Engineer: The target is the TnpV protein from Eubacteriales: MDEKLIQAMHKAIAEGRTKIETTPTGWEIEYFEDEETGLWYPMFELEEEMEIEPSQVPYGMMWKEYLLENKRHEITTLVMTGELNKRMLEIQEMAENYKEKIVKQLLEEQPMPPSDKTLERASHLAHIHQIAEEMTIKDIIEKVV

The starting design is a 63-residue minibinder: MLDFSDKEDQKMFIRFLNLVYKRAKKKGLDVEEIMEEAYEAFEKYKKDGDYDELDEVVIKLIQ

Predicted complex (target, then binder):
């Protein structure tokens, strides 16, 4: 939440620059006036949406983009409840754990080349991680909401 | 969607408007315009159960 706007809310409350209006749907909403802009805003609840850094949650970002393209009602609900960023972090952790599990399983089935084959070992690991990534996208990103 | 009491629906509406404001300001959108759009979209959702306008507002906020 913007700290300046929260301060404007508290100042408006203290100065009595508030009003209650009935929405077209019949609900009573209390508003405060921000004197800097002259605009009226609904009273803010103190809950703040968690902030995330996109570069730290690549699977979370993939998941968000998947919902935007394929499950718009679901992402709208998450935004309306303030849960989107929290859920992105949960998806990121779930995807990382799943991928780690899959990589371990694949390496048991397709062991690393001998230790003196440095380039072949690197290529094998990259291949294993690519397969695990594809499975993670299918099983977590495209399935979990 | 679960059914809500009028009080819970009112809380969701206020929370939604606050989130729209915060995200619109952070993205540099026209706050007055998108707040009006959000208001109208929520009213249509409550009247008809129609998510389409809500989806359009949300997409602008999170793209």
């Amino acid at each position: 939440m913007d700290e300046k706007l929260i301060q404007a809310m508290h100042k408006a409350i203290a100065e009595g620059r508030t009003k209650i209006e009935t929405t077209p749907t019949g609900w009573e909403i209390e508003y405060f006036e921000d004197e800097e802009t002259g605009l009226w805003y609904p009273m803010f609840e103190l809950e703040e949406e968690m902030e995330i850094e996109p570069s730290q949650v690549p699977y979370g970002m993939m998941w968000k983009e998947y919902l935007l393209e394929n499950k718009r009602h679901e992402i709208t609900t998450l935004v309306m409840t303030g849960e989107l960023n929290k859920r992105m972090l949960e998806i990121q952790e779930m995807a990382e754990n799943y991928k780690e599990k899959i990589v371990k399983q694949l390496l048991e089935e397709q062991p690393m080349p001998p230790s003196d084959k440095t380039l072949e070992r690197a290529s094998h690991l990259a291949h294993i991680h690519q397969i695990a990534e594809e499975m993670t996208i299918k099983d977590i990103i495209e399935k979990v909401v | 969607m679960l059914d809500f009491s009028d009080k819970e629906d009112q809380k969701m509406f206020i929370r939604f408007l606050n989130l729209v404001y915060k995200r619109a300001k952070k993205k540099g959108l026209d706050v007055e315009e998108i707040m009006e759009e959000a208001y109208e979209a929520f009213e249509k959702y409550k009247k008809d159960g129609d998510y389409d306008e809500l989806d359009e507002v949300v997409i602008k906020l999170i793209q």

How does it sit?

Analyst: All the structures and binding outcomes here come from computation, not measurement. The binder has three helices. Helix 1 runs along target strand residues Trp27, Ile29 and Pro42 and the acidic loop that follows target Phe44. Helix 2 reaches target Thr23, Pro24 and Trp27. Helix 3 lies against a target helix bearing Arg72, His73, Thr76 and Met80.

Engineer: Binder Leu17, in helix 1, rests against target Pro42. What does L17N do?

Analyst: It is predicted to be tolerated, with no gain, so leucine stays. Asparagine still meets Pro42, which suggests that a polar side chain of similar size can supply this contact.

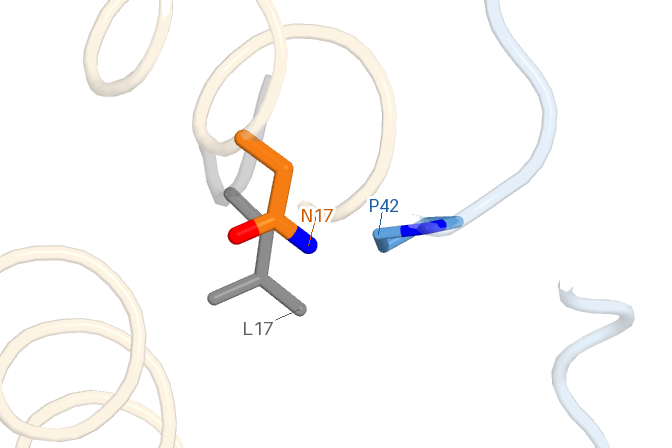
L17N beside target Pro42, with the old side chain gray, the new one orange and the target blue. Dashes in these pictures mark polar contacts in a single prediction; the discussion ignores those that don't recur across predictions.

Engineer: Next door, binder Asn18 touches target Phe44. What about N18Y?

Analyst: The mutant scores above the start and becomes the working design. Tyrosine contacts target Leu5, Phe44 and Leu46 and hydrogen-bonds to target Glu48, while binder Lys22 gains a salt bridge to that glutamate. The ring probably covers a hydrophobic patch that asparagine is too small to span.

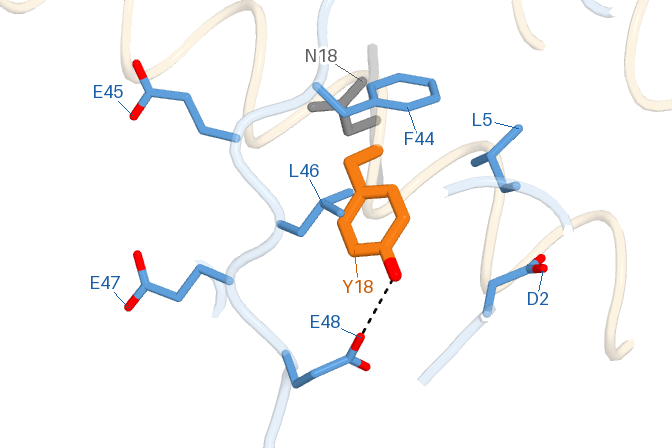
N18Y among target Leu5, Phe44, Leu46 and Glu48.

Engineer: In helix 3, binder Leu54 lies against target Met80. How does L54H fare?

Analyst: It is far inferior by the score and is dropped. No reliable bound arrangement emerges, so I can only infer that a polar ring suits the greasy methionine surface poorly.

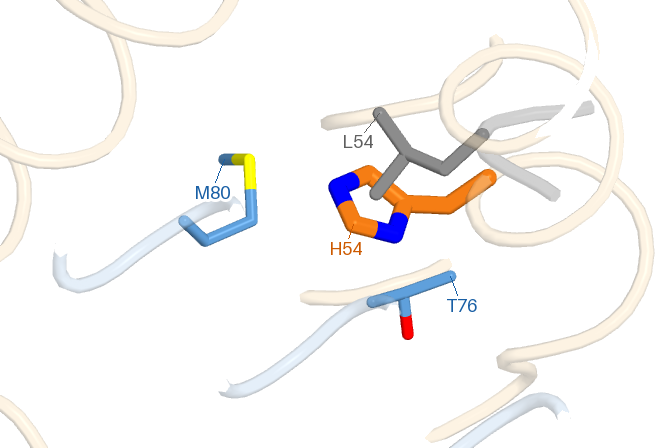
L54H with target Thr76 and Met80.

Engineer: Binder Tyr18 covers the patch around target Phe44, and binder Lys22 pairs with target Glu48. Suppose Y18N and K22M come together?

Analyst: That mutant is predicted to bind more weakly, so neither swap is kept. Asparagine retains only Phe44, and methionine, unable to form the salt bridge, just grazes target Leu46. Undoing the tyrosine probably costs something, but the share due to K22M is unknown.

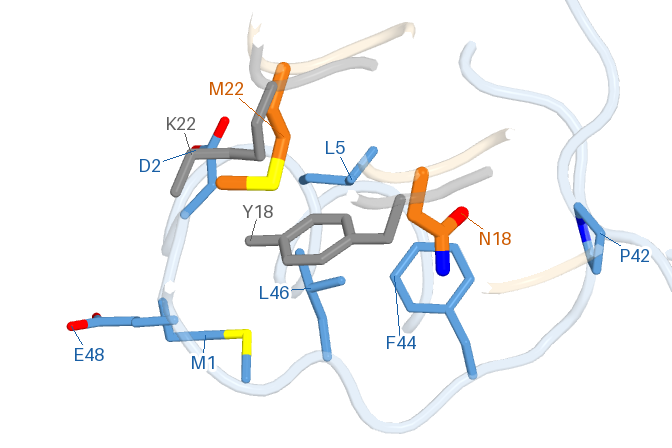
Y18N and K22M near target Leu5, Phe44, Leu46 and Glu48.

Engineer: Binder Asp55, in helix 3, touches target Arg72 and hydrogen-bonds to target His73 and Thr76. What happens with D55P?

Analyst: It is predicted to be severely damaging, and the binder cannot be placed with confidence. Proline cannot make those side-chain bonds and tends to disrupt helices; either could be responsible. Aspartate stays.

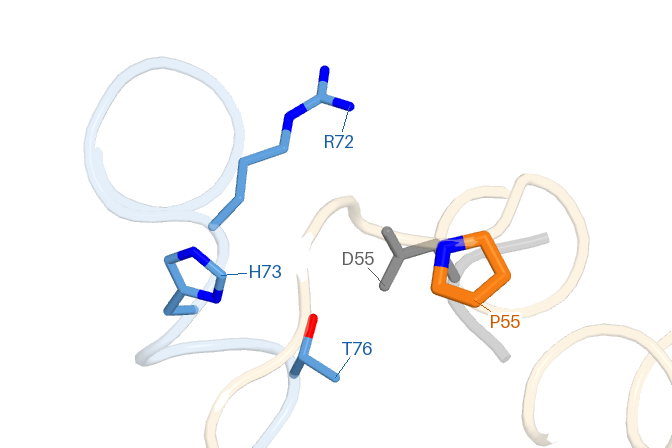
D55P with target Arg72, His73 and Thr76.

Engineer: One turn away, binder Tyr51 leans on target His73 and Thr76 and hydrogen-bonds to target Thr77. And Y51T?

Analyst: This scores below the working design and is set aside. Threonine only brushes His73. It has a hydroxyl too, but apparently lacks the reach to replace the tyrosine's.

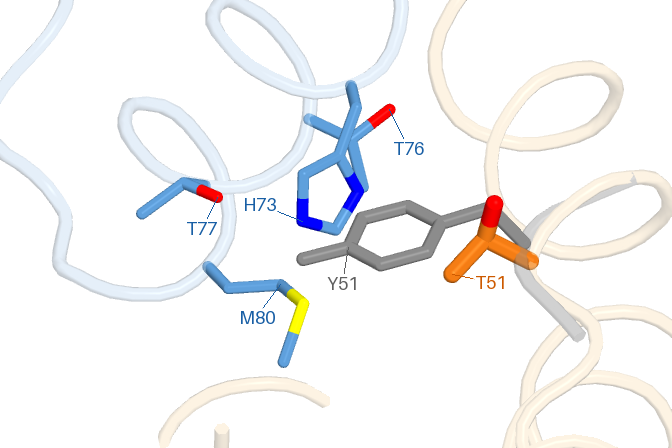
Y51T opposite target His73, Thr76, Thr77 and Met80.

Engineer: In helix 1, binder Ile14 contacts target Ile29, Pro42 and Phe44, and binder Lys22 still pairs with target Glu48. What do I14K and K22R do?

Analyst: Together they are predicted to be advantageous, and both enter the working design. Lys14 lies along target Met43, Phe44 and Glu45, with a backbone-to-backbone hydrogen bond to Glu45. Arg22 keeps the salt bridge, though binder Tyr18 loses its bond to Glu48. A long, positive side chain at 14 plausibly suits this acidic loop, but neither swap can be credited alone.

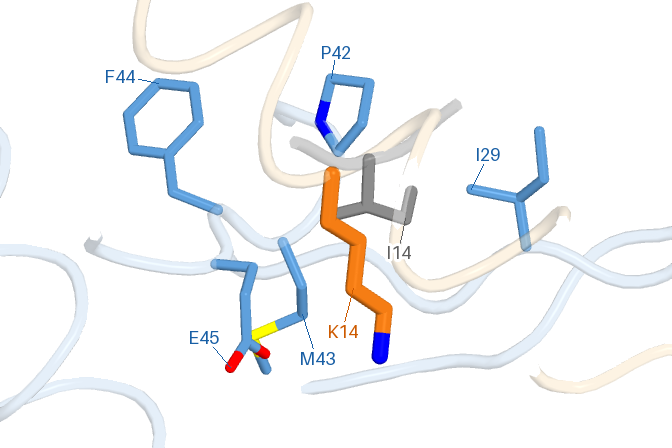
I14K with target Ile29, Pro42, Met43, Phe44 and Glu45.

Engineer: Binder Glu32, in helix 2, now hydrogen-bonds to target Tyr41. What if E32K reverses its charge?

Analyst: The swap is predicted to be harmless, though it is not adopted. Lysine finds no lasting partner on the target, so that hydrogen bond seems to contribute little.

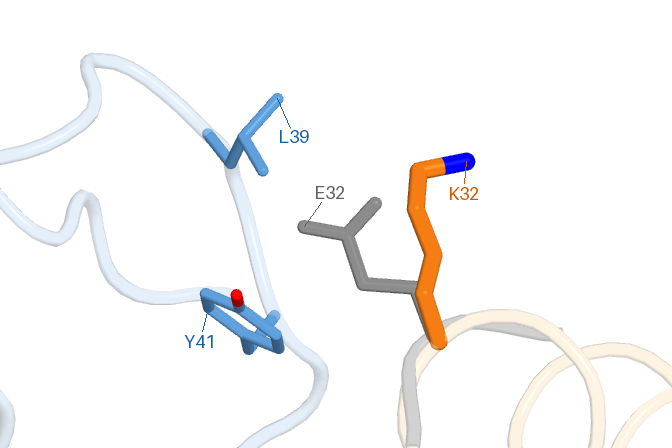
E32K near target Leu39 and Tyr41.

Engineer: Binder Tyr18 now sits on target Ile6, Phe44 and Leu46, and binder Leu54 on target Met80. How about Y18F with L54F?

Analyst: The pair is inferior by the score and is left behind. Phe18 keeps the same partners, but Phe54 loses Met80 and only skims target Thr76. Nearby, binder Tyr51 loses its contacts with target Thr76 and Thr77. That points to a poor fit for the bulkier ring at 54, although the swaps are not separated.

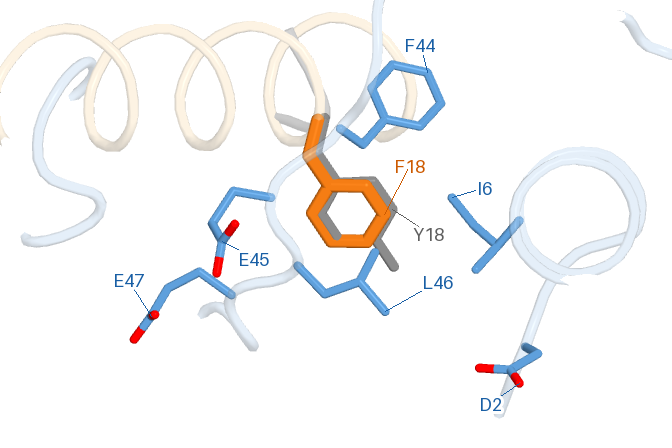
Y18F beside target Ile6, Phe44 and Leu46.

Engineer: Binder Arg15, in helix 1, touches target Glu45 and forms a salt bridge with target Glu47. What about R15N plus Y18N, which replaces the ring on the Phe44 patch?

Analyst: This mutant scores far below the working design, which stands. Asn15 makes only glancing contact with target Glu45 and Met80. Asn18 keeps Phe44 and bonds to the Glu45 backbone, but loses target Ile6 and Leu46. Reduced hydrophobic cover is a likely contributor; the pair cannot tell us what R15N does alone.

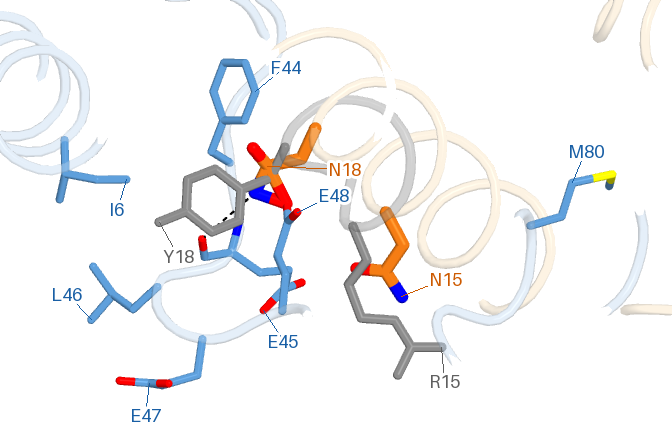
R15N and Y18N with target Ile6, Phe44, Glu45, Leu46 and Glu47.

Engineer: Also in helix 1, binder Phe13 meets target Trp27 and Ile29, while binder Tyr21 meets target Leu5 and Phe44. What comes of F13W with Y21G?

Analyst: They are predicted to be very harmful and are discarded. There is no dependable complex to inspect. Tryptophan may crowd its site, while glycine removes a ring and may loosen the helix, but the blame cannot be divided.

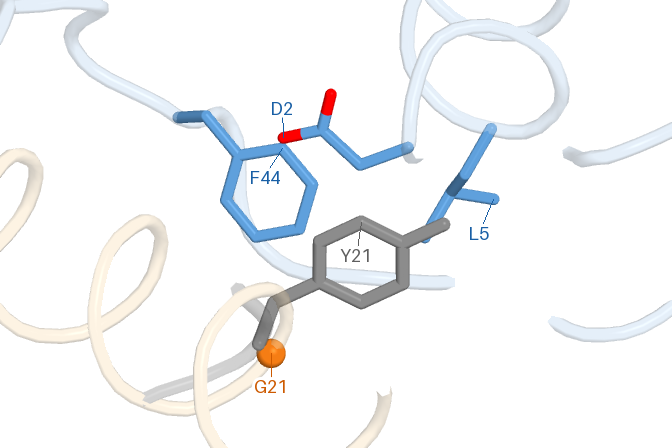
Y21G laid onto the earlier design's pose, near target Asp2, Leu5 and Phe44.

Engineer: Binder Ile59, in helix 3, touches target Arg72. What does I59V change?

Analyst: It scores about level with the working design, so isoleucine remains. Valine still reaches Arg72, suggesting that the extra carbon is dispensable.

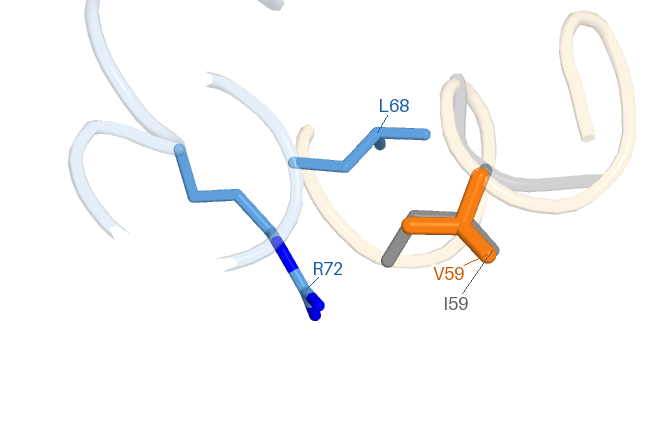
I59V beside target Leu68 and Arg72.

Engineer: Back to binder Glu32 and its hydrogen bond to target Tyr41. What about E32I?

Analyst: It is predicted to be tolerated, and the working design is unchanged. Isoleucine trades the bond for nonpolar contact with target Leu39 and Tyr41. Since acidic, basic and hydrophobic residues fare alike here, the position looks permissive.

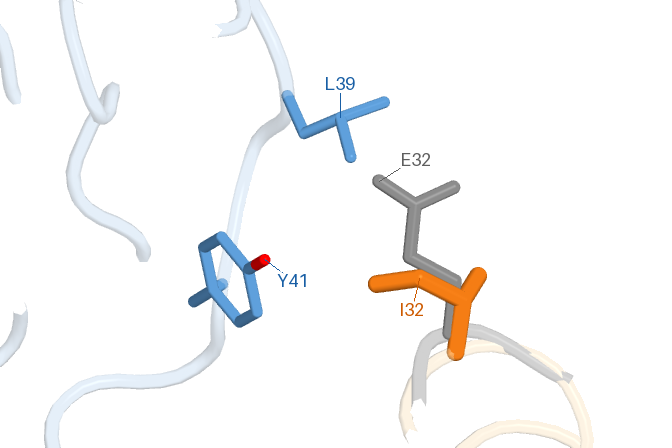
E32I with target Leu39 and Tyr41.

Engineer: Binder Gln10, in helix 1, rests on target Trp27 and bonds to the backbone of target Glu28. Binder Met35, in helix 2, touches target Phe44. How do Q10K and M35L fare?

Analyst: The mutant is predicted to bind more tightly, and both swaps carry forward. Lys10 keeps the glutamine's contacts and also lies against Glu28, while Leu35 stays on Phe44. A positive charge near the glutamate may help, as may the less flexible leucine; their effects are not isolated.

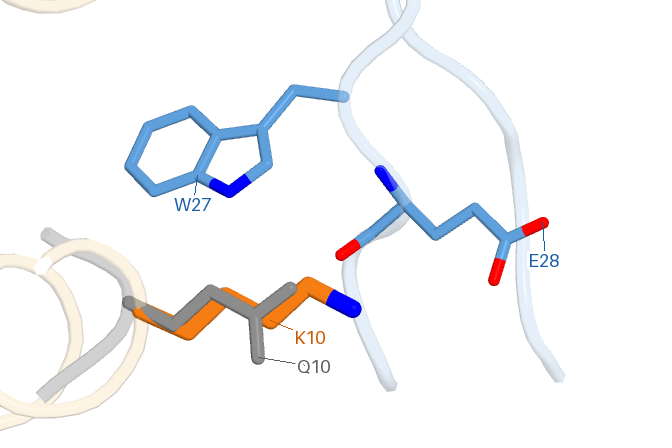
Q10K beside target Trp27 and Glu28.

Engineer: Further along helix 2, binder Tyr39 contacts target Thr23. And Y39D?

Analyst: By the score it is greatly inferior, so tyrosine stays. The prediction settles on no trustworthy placement. A short, charged residue may leave a gap at the interface or within the binder, but the Thr23 contact alone hardly explains so large a drop.

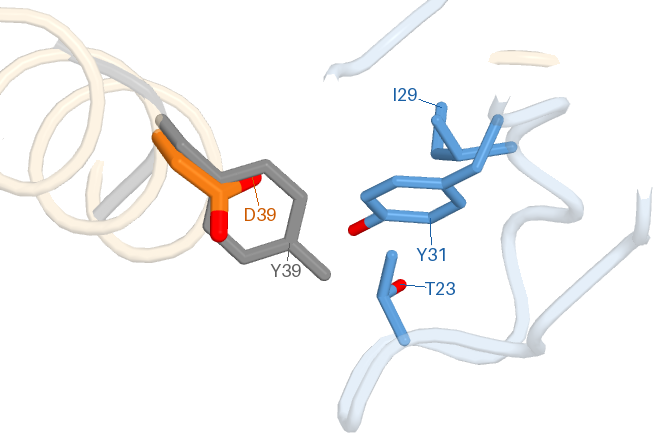
Y39D laid onto the earlier design's pose, with target Thr23, Ile29 and Tyr31.

Engineer: Binder Tyr21 still covers target Leu5 and Phe44. What does Y21N do?

Analyst: It is predicted to be harmful and is not kept. Asparagine has only faint contact with target Asp2, Leu5 and Phe44. As at binder position 18, this surface seems to prefer a large ring.

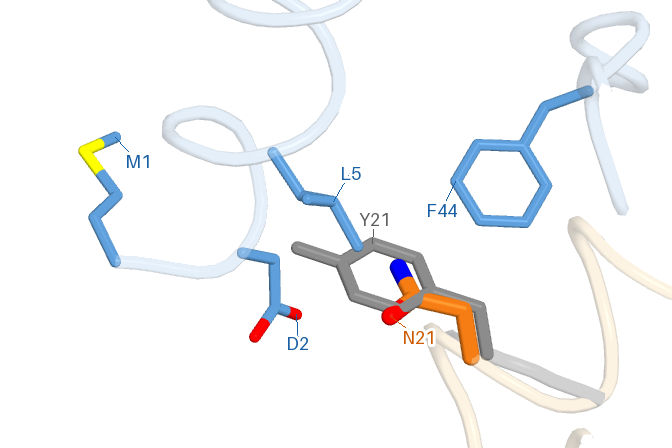
Y21N near target Met1, Asp2, Leu5 and Phe44.

Engineer: Binder Leu17 now touches target Pro42 and Phe44, and binder Lys47, in helix 2, touches target Thr25. What about L17M with K47E?

Analyst: The pair scores far below the working design and is rejected. The binder shifts: Met17 contacts target Trp27 and Phe44, and binder Glu47 has no stable partner. Binder Asp9 and Lys10 lose target Trp27, and binder Phe13 loses target Ile29. Altered packing at 17 or extra negative charge against an acidic target could each be the cause.

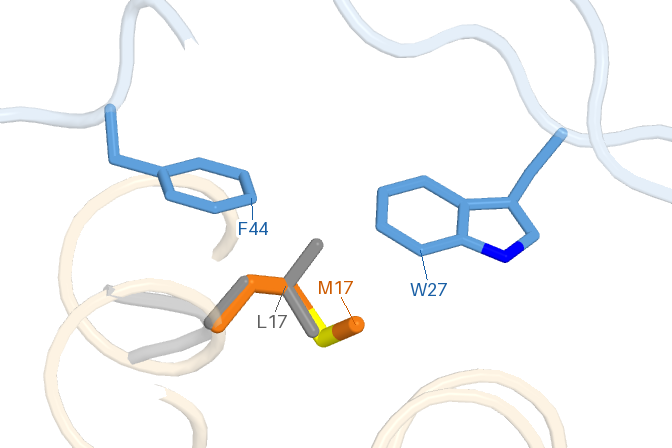
L17M with target Trp27 and Phe44, the old binder laid onto the new pose.

Engineer: Binder Arg15 still touches target Glu45 and pairs with target Glu47. What does R15N do by itself?

Analyst: It is superior by the score and joins the working design. Asparagine gives up the salt bridge but hydrogen-bonds to the backbone of both glutamates, and binder Tyr18 regains its bond to target Glu48. A short amide seems to fit the loop's backbone well. The earlier drop with Y18N may therefore reflect the missing tyrosine, although binder positions 10 and 35 also differ between those mutants.

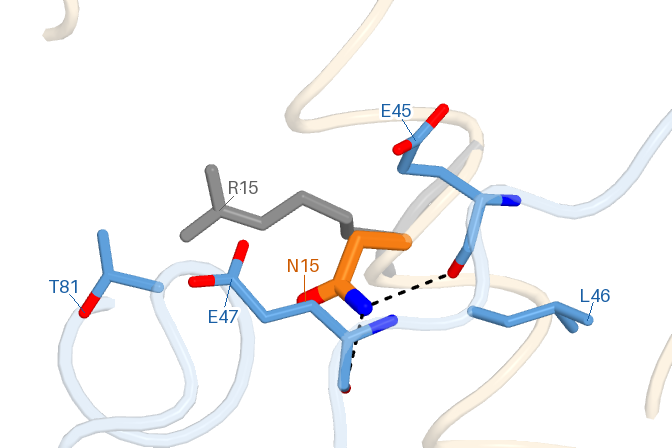
R15N with target Glu45, Leu46, Glu47 and Thr81.

Engineer: Which design is best overall?

Analyst: The one carrying Q10K, I14K, R15N, N18Y, K22R and M35L. It scores far above the start, and its interface is confidently predicted. Its sequence is: MLDFSDKEDKKMFKNFLYLVYRRAKKKGLDVEEILEEAYEAFEKYKKDGDYDELDEVVIKLIQ

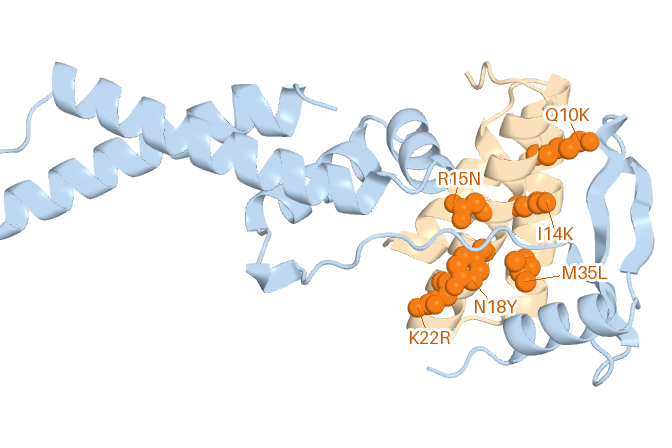
The whole final complex, with the target pale blue, the binder pale orange and side chains that differ from the start as orange spheres.

Engineer: So what does this target want from a binder?

Analyst: On helix 1, the predictions favor aromatic rings at binder positions 18 and 21, covering target Leu5, Ile6, Phe44 and Leu46. Along the acidic loop they favor Asn15 bonding to the target backbone, with Tyr18 alongside, and the binder pair Lys14 and Arg22. Binder Lys10 and Leu35, by target Trp27 and Phe44 respectively, are also favored as a pair.

Elsewhere they favor keeping binder Tyr39 by target Thr23, and three binder residues against the target helix: Tyr51 for reach, Leu54 for a nonpolar fit to target Met80, and Asp55 for hydrogen bonds. Binder position 32 accepts varied chemistry, 59 accepts valine and 17 accepts asparagine.

They disfavor replacing those interface tyrosines with small polar residues, histidine or possibly phenylalanine at 54, and proline at 55. F13W with Y21G, and L17M with K47E, are disfavored as combinations, with no verdict on the individual swaps.